The target is a BolA family transcriptional regulator, and the binder is a helical minibinder of 90 residues.

Target sequence: MEYATRMRRKLTDALAPERLDIQDDSGRHAGHGGAHPEGETHFHVTIVSAAFAGKSRVERQRLVYDLLAQEMAERVHALGLTTLAPEEAR

Starting binder: SEREELAAVRRRFGGRVSAFDPAGQAAAERAMRAYVKIFFQIVAQLLRDAEREGKAPDHPLIRREFQEEYDVMIEKIEEAIEELERRARQ

Here is the predicted structure of the unmutated complex.
Amino acid sequence: MEYATRMRRKLTDALAPERLDIQDDSGRHAGHGGAHPEGETHFHVTIVSAAFAGKSRVERQRLVYDLLAQEMAERVHALGLTTLAPEEAR
Amino acid sequence: SEREELAAVRRRFGGRVSAFDPAGQAAAERAMRAYVKIFFQIVAQLLRDAEREGKAPDHPLIRREFQEEYDVMIEKIEEAIEELERRARQ
């Protein structure tokens, strides 16, 4: 839970999302490269934030990956993203 | 590949990284690993978008986007190493 908690805090502080869902997918990857006995290596994160309005998908992904670069360096092997502006989530 | 690109980045920054103490070298290595990984995550998304749009991976616009993301990766690593150099002088 440590990495999920850190990522939630960072994303909340930076993006003020109206929706933030962090799914730990590490169980699907047990026994593959990048796995860790305590999990927290594979996530999918869904973010709905006004901060994404007017940005391309790649720009949104770059913003999020840069915010979480430390977690990517430490434990998170793969981070899938769904990044939506509020009007796209309706 | 990600391993080939990490090796290229290590060669590119190796002279500056070798000047740090072991803790600084470890921090620089973590930054290089993170940003190379982030680059490949973004490139994978660019390729999925190109396929959806019916564009070949070697399409000039796709190649330009890859180059732009590569330059951002180098810039981020440069910034991380500059920060480590600044701290080492204090």

The site spans a helical stretch of the target, with charged R57, R62 and D66 beside V58, Q61, Y65, A69, M72 and A73, and the loop and strand from V76 to L81. Every structure below, like every gain, loss or tie in binding, is a computed estimate and not a measurement.

Each mutant is made from and compared with the current lead, initially the starting binder. From here on, residues belong to the binder unless marked as the target's.

## Mutant 1: A34F+R52T

Relative to the current lead, is A34F+R52T a tighter or a looser binder? Looser, the prediction says. In the lead's second helix, A34 rests against target A73, and R52 lies near the like charge of target R57. The mutant cannot be placed reliably on the target. Phenylalanine may crowd a spot suited to alanine, but neither change is tested alone.

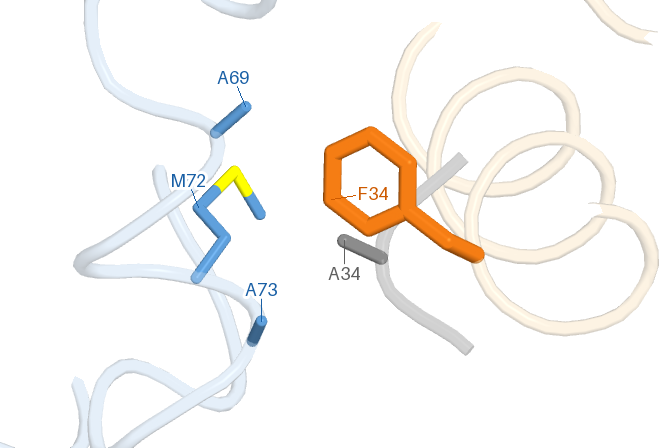
A34F beside target A69, M72 and A73, with the old side chain gray, the new one orange and target residues blue. Dashes in these pictures mark polar contacts in a single prediction; the text follows the consensus of the predictions, so the two can differ.

## Mutant 2: R3E+E69G

If we introduce R3E+E69G, does binding go down? No, it is predicted to hold steady, and the lead stays. Position 3, in the first helix, has no stable target contact either way. In the third helix, glycine gives up E69's salt bridge to target R62, while L46 also loses contact with target V58. That bridge appears dispensable.

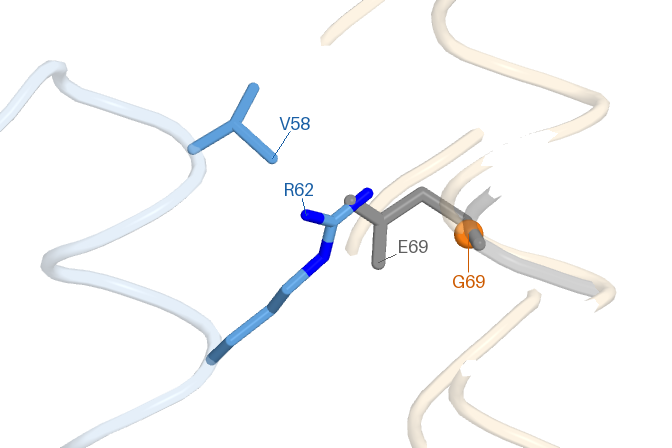
E69G with target V58 and R62.

## Mutant 3: R30K+E69K

Would you expect R30K+E69K to loosen the binder's hold? Yes, the predicted hold is far weaker, with no dependable bound structure. R30, in the second helix, only grazes target A73, whereas E69 pairs with target R62. Putting a positive lysine beside that arginine is the likelier culprit.

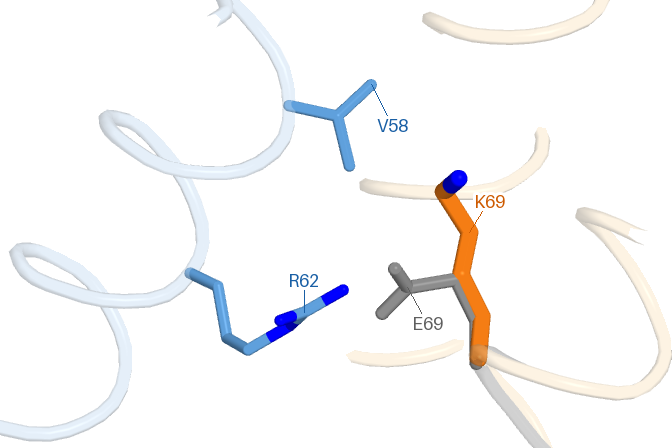
E69K overlaid on the lead's pose, near target V58 and R62.

## Mutant 4: K76L

Does K76L cost us anything in binding? Yes, a great deal in the prediction. K76, in the third helix, forms a salt bridge with target D66, which uncharged leucine cannot replace. The mutant's placement is uncertain, but this single change suggests that the charge pair matters.

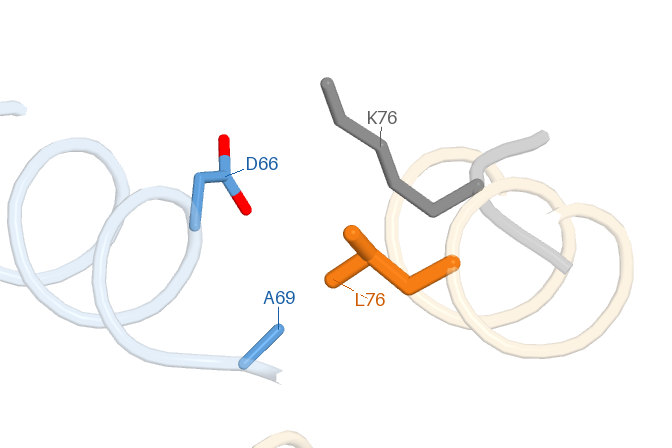
K76L with target D66 and A69.

## Mutant 5: L46M+K76N

Is L46M+K76N worth making? Probably not; binding is predicted to fall. In the lead, L46 of the second helix sits against target V58, and K76 pairs with target D66. No reliable complex emerges for the mutant. Losing the lysine's charge again fits the result, though methionine may contribute.

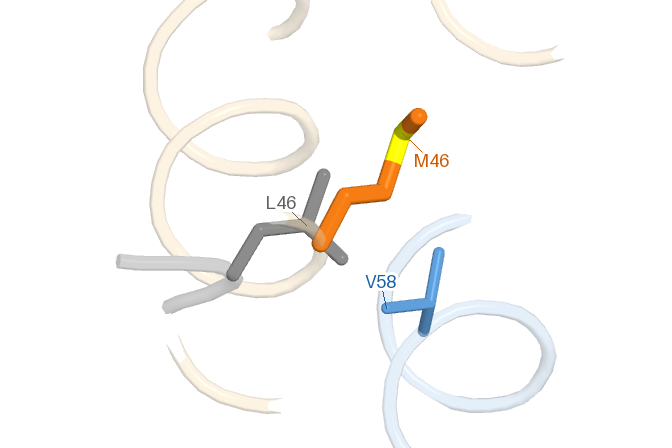
L46M beside target V58.

## Mutant 6: I42Y

What is the likely effect of I42Y? A large loss in predicted binding. I42, in the second helix, nestles against target R62 and Y65. A tyrosine ring may be too big for that space, although there is no trustworthy bound structure to confirm a clash.

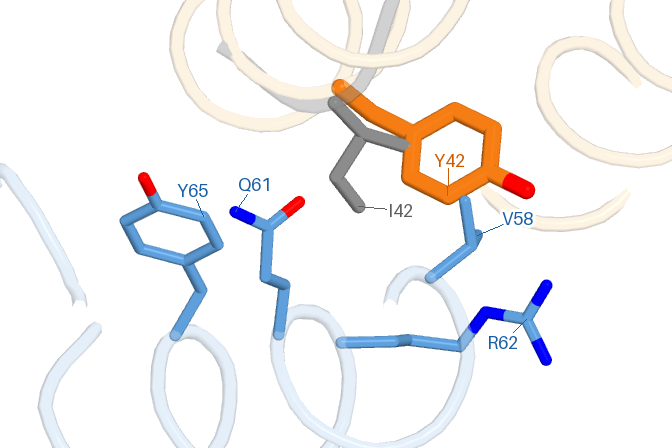
I42Y overlaid on the lead's pose, among target V58, Q61, R62 and Y65.

## Mutant 7: E69L

Does E69L bind more tightly or more loosely than the current lead? More loosely, by prediction, and its position on the target is unclear. Leucine cannot keep the salt bridge to target R62, but glycine loses it too without evident cost. Perhaps the trouble is a sizeable side chain with no negative charge to offer the arginine.

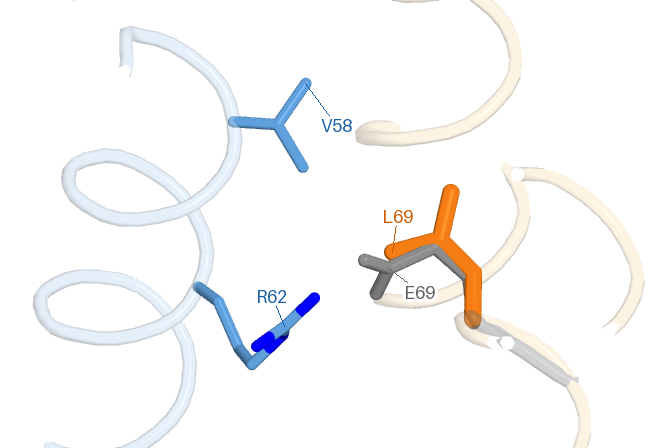
E69L overlaid on the lead's pose, near target V58 and R62.

## Mutant 8: R30K+Q41S

If we make R30K+Q41S, does binding drop? No, computed binding stays about level, and the lead is kept. K30 brushes target A73 and E74, while S41, in the second helix, touches target Y65 as glutamine does. The tolerance of R30K here points further to E69K as the problem in mutant 3.

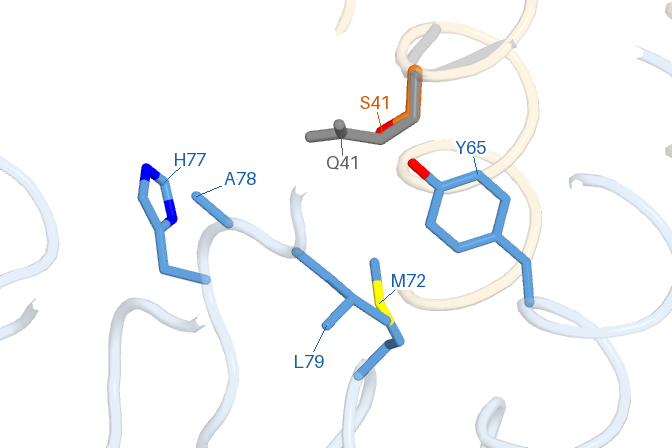
Q41S with target Y65, M72, H77, A78 and L79.

## Mutant 9: V72Y

Would you expect V72Y to weaken the binder's grip? No, the predicted grip is far tighter. V72, in the third helix, hardly reaches target R62. Tyrosine lies against that arginine and hydrogen-bonds to target D66, so it seems to fill a gap with both a broad ring and a polar tip.

Elsewhere, Q41 gains a hydrogen bond to the backbone of target L79, and I42 meets target V58. This mutant becomes the current lead.

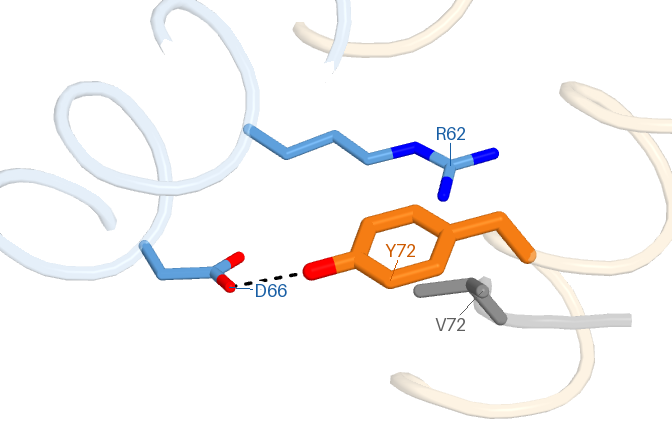
V72Y with target R62 and D66.

## Mutant 10: R30S+I42P

Does R30S+I42P cost any binding? No real cost is predicted, and the lead stays. Position 30 still skims target A73. Proline trades I42's packing against target V58, Q61 and Y65 for glancing contact with the last two, and Q45 loses packing too.

Q41 gains contacts with target M72 and the backbone of target H77, which may compensate. Since proline usually disturbs helices, the contacts do not fully explain the tie.

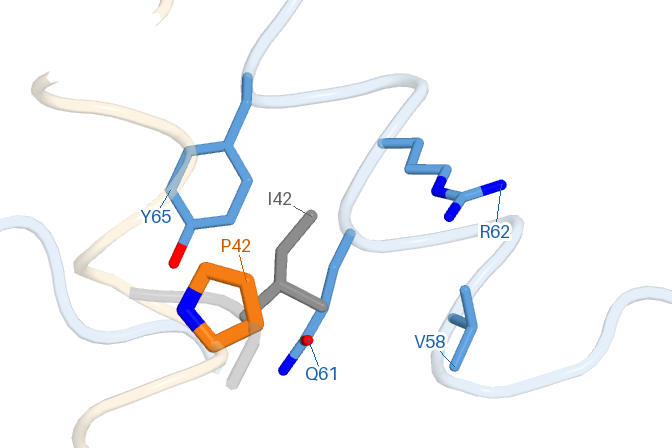
I42P among target V58, Q61, R62 and Y65.

## Mutant 11: A34W+D49W

Is A34W+D49W worth a try? Probably not; binding is predicted to fall sharply, with no credible complex. In the lead, A34 fits against target M72 and A73, and D49, further along the second helix, forms a salt bridge with target R57. Tryptophan adds bulk at both positions and removes that charge pair, so either change could be responsible.

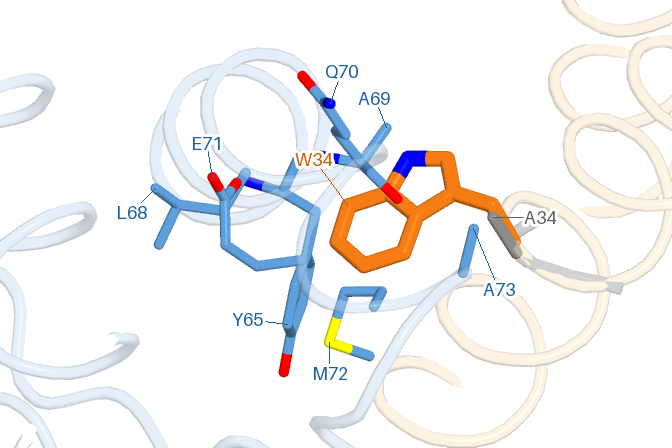
A34W overlaid on the lead's pose, with target Y65, A69, M72 and A73 among the residues drawn.

## Mutant 12: R30I+Q45N

What is R30I+Q45N likely to do? It is predicted to improve binding. Position 30 remains at the fringe of target A73. Q45 leans on target R57 and Q61, whereas the shorter N45 stays against target Q61 and hydrogen-bonds to both it and target Y65.

A better placed amide plausibly outweighs the contacts lost by A34, K37 and I42, though the two changes are not separated. Both carry forward in the new lead.

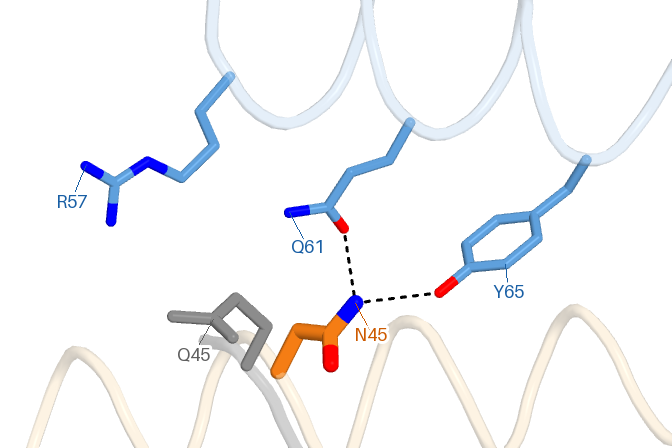
Q45N with target R57, Q61 and Y65.

## Mutant 13: E2Q+E69G

Against the current lead, is E2Q+E69G tighter or looser? Tighter, as modelled, and both changes join the lead. Position 2, in the first helix, has no lasting target contact before or after. G69 gives up the salt bridge to target R62 and just grazes target V58.

K37 gains hydrogen bonds to the backbone of target M72 and V76, and N45 reaches target G80, while A34 and Y35 lose contacts. E69G is part of a tie in mutant 2, so any benefit from it may depend on the surrounding sequence.

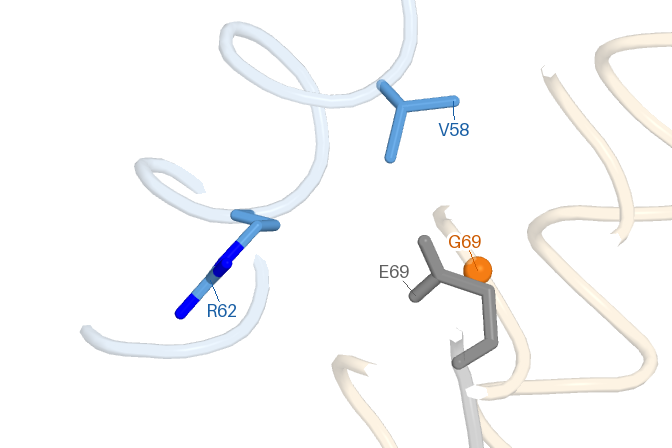
E69G beside target V58 and R62.

## Mutant 14: I42S+K76N

If we introduce I42S+K76N, does binding go down? Yes, predicted binding drops. Serine swaps packing against target Q61 and Y65 for a hydrogen bond to target Q61. N76 loses the salt bridge to target D66 and only skims target R62. The earlier results at position 76 make that bridge the main suspect, without clearing serine.

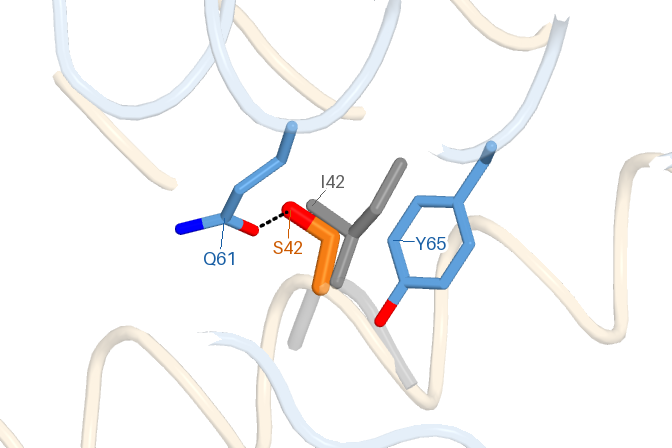
I42S with target Q61 and Y65.

## Mutant 15: K37D

Would you expect K37D to loosen the hold? No, the computed hold is about the same, and the lead keeps K37. This second-helix lysine lies against target M72 and H77 and hydrogen-bonds to the backbone of target M72 and V76. Aspartate retains only a faint touch on target H77.

New hydrogen bonds, from Q41 to the backbone of target H77 and from E68 to target S56, may offset the loss. A well-connected residue need not be essential.

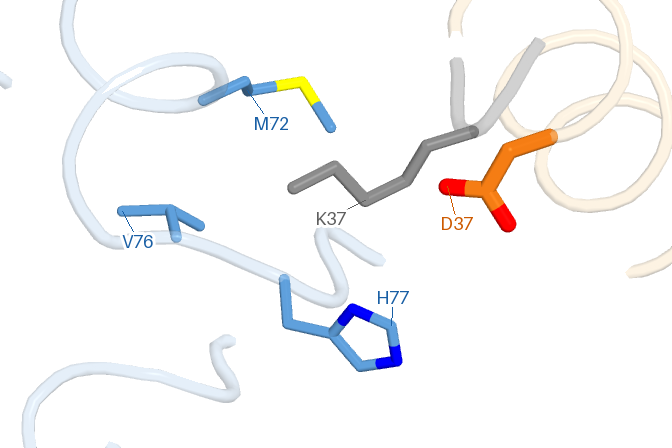
K37D with target M72, V76 and H77.

## Mutant 16: I38Q+E53Y

Does I38Q+E53Y cost us anything? Yes, binding is predicted to weaken. Both changes are in the second helix. I38 covers target Y65, A69 and M72, a largely nonpolar patch, while polar glutamine keeps only target Y65. E53 forms a salt bridge with target R57, whereas tyrosine finds no steady partner. Either loss could matter.

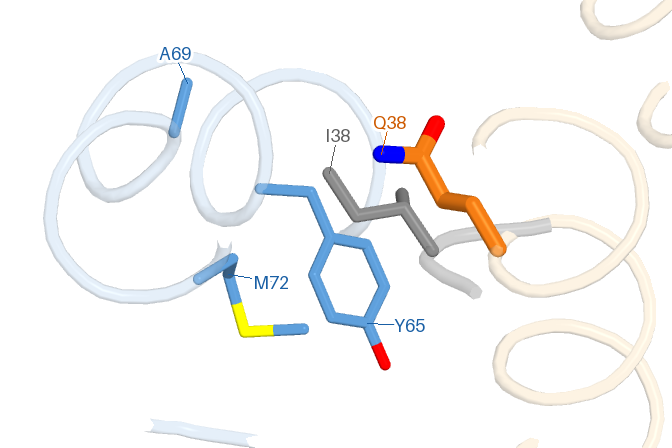
I38Q with target Y65, A69 and M72.

## Mutant 17: I42E+Y72R

Would I42E+Y72R be worthwhile? Probably not; a steep fall in binding is predicted. E42 keeps contact with target Y65 but not target Q61. Y72 spreads across target R62, Y65 and D66, hydrogen-bonding to the last. Arginine makes a salt bridge to target D66 but presses its positive charge against target R62, and the binder shifts. Repulsion and a charge in isoleucine's place may both hurt.

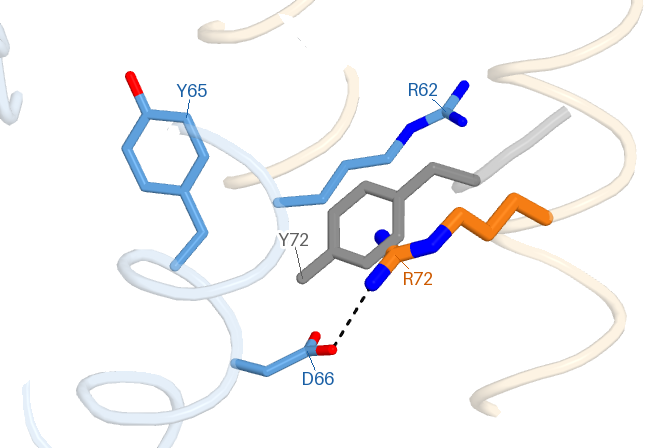
Y72R with target R62, Y65 and D66.

## Mutant 18: Q41Y+E75S

What is the likely effect of Q41Y+E75S? A large predicted loss of binding. Y41 still touches target Y65 and A78 but loses glutamine's packing and backbone hydrogen bond with target L79. In the third helix, S75 gives up E75's salt bridge to target R62. A34, Y35 and K37 lose packing as well, and the blame cannot be assigned to one change.

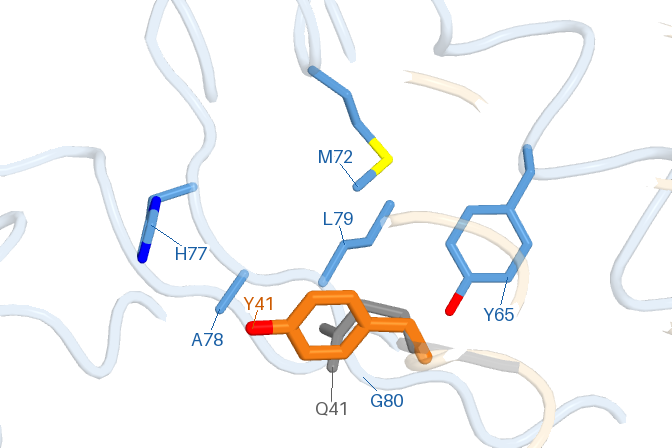
Q41Y with target Y65, M72, H77, A78, L79 and G80.

## What the target wants

The best design is mutant 13, which carries E2Q+R30I+Q45N+E69G+V72Y and is predicted to bind far better than the starting binder.

Final binder: SQREELAAVRRRFGGRVSAFDPAGQAAAEIAMRAYVKIFFQIVANLLRDAEREGKAPDHPLIRREFQEGYDYMIEKIEEAIEELERRARQ

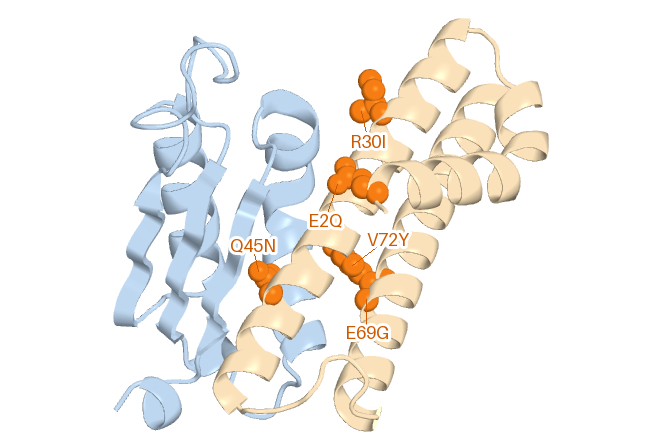
The final complex, with the target pale blue, the binder pale orange and side chains that differ from the start as orange spheres.

The predictions most clearly favor two residues in the third helix, each supported by a single change: tyrosine at 72, lying across target R62, Y65 and D66, and lysine at 76, paired with target D66.

Paired changes give less direct support to a small residue at 34, a nonpolar one at 38 and a short amide at 45 for target Q61 and Y65. They also favor keeping acids at 49 and 53 for target R57, and at 75 for target R62. Glutamine at 41 reaches the target's strand, though serine is tolerated in the starting binder. Positions 30 and 37 appear forgiving, and glycine suits 69 in the final design.

The predictions argue against tyrosine at 42, leucine or lysine at 69, and removing the charge at 76. With less certainty, they also disfavor large rings at 34 or 41 and a positive charge at 72, next to target R62.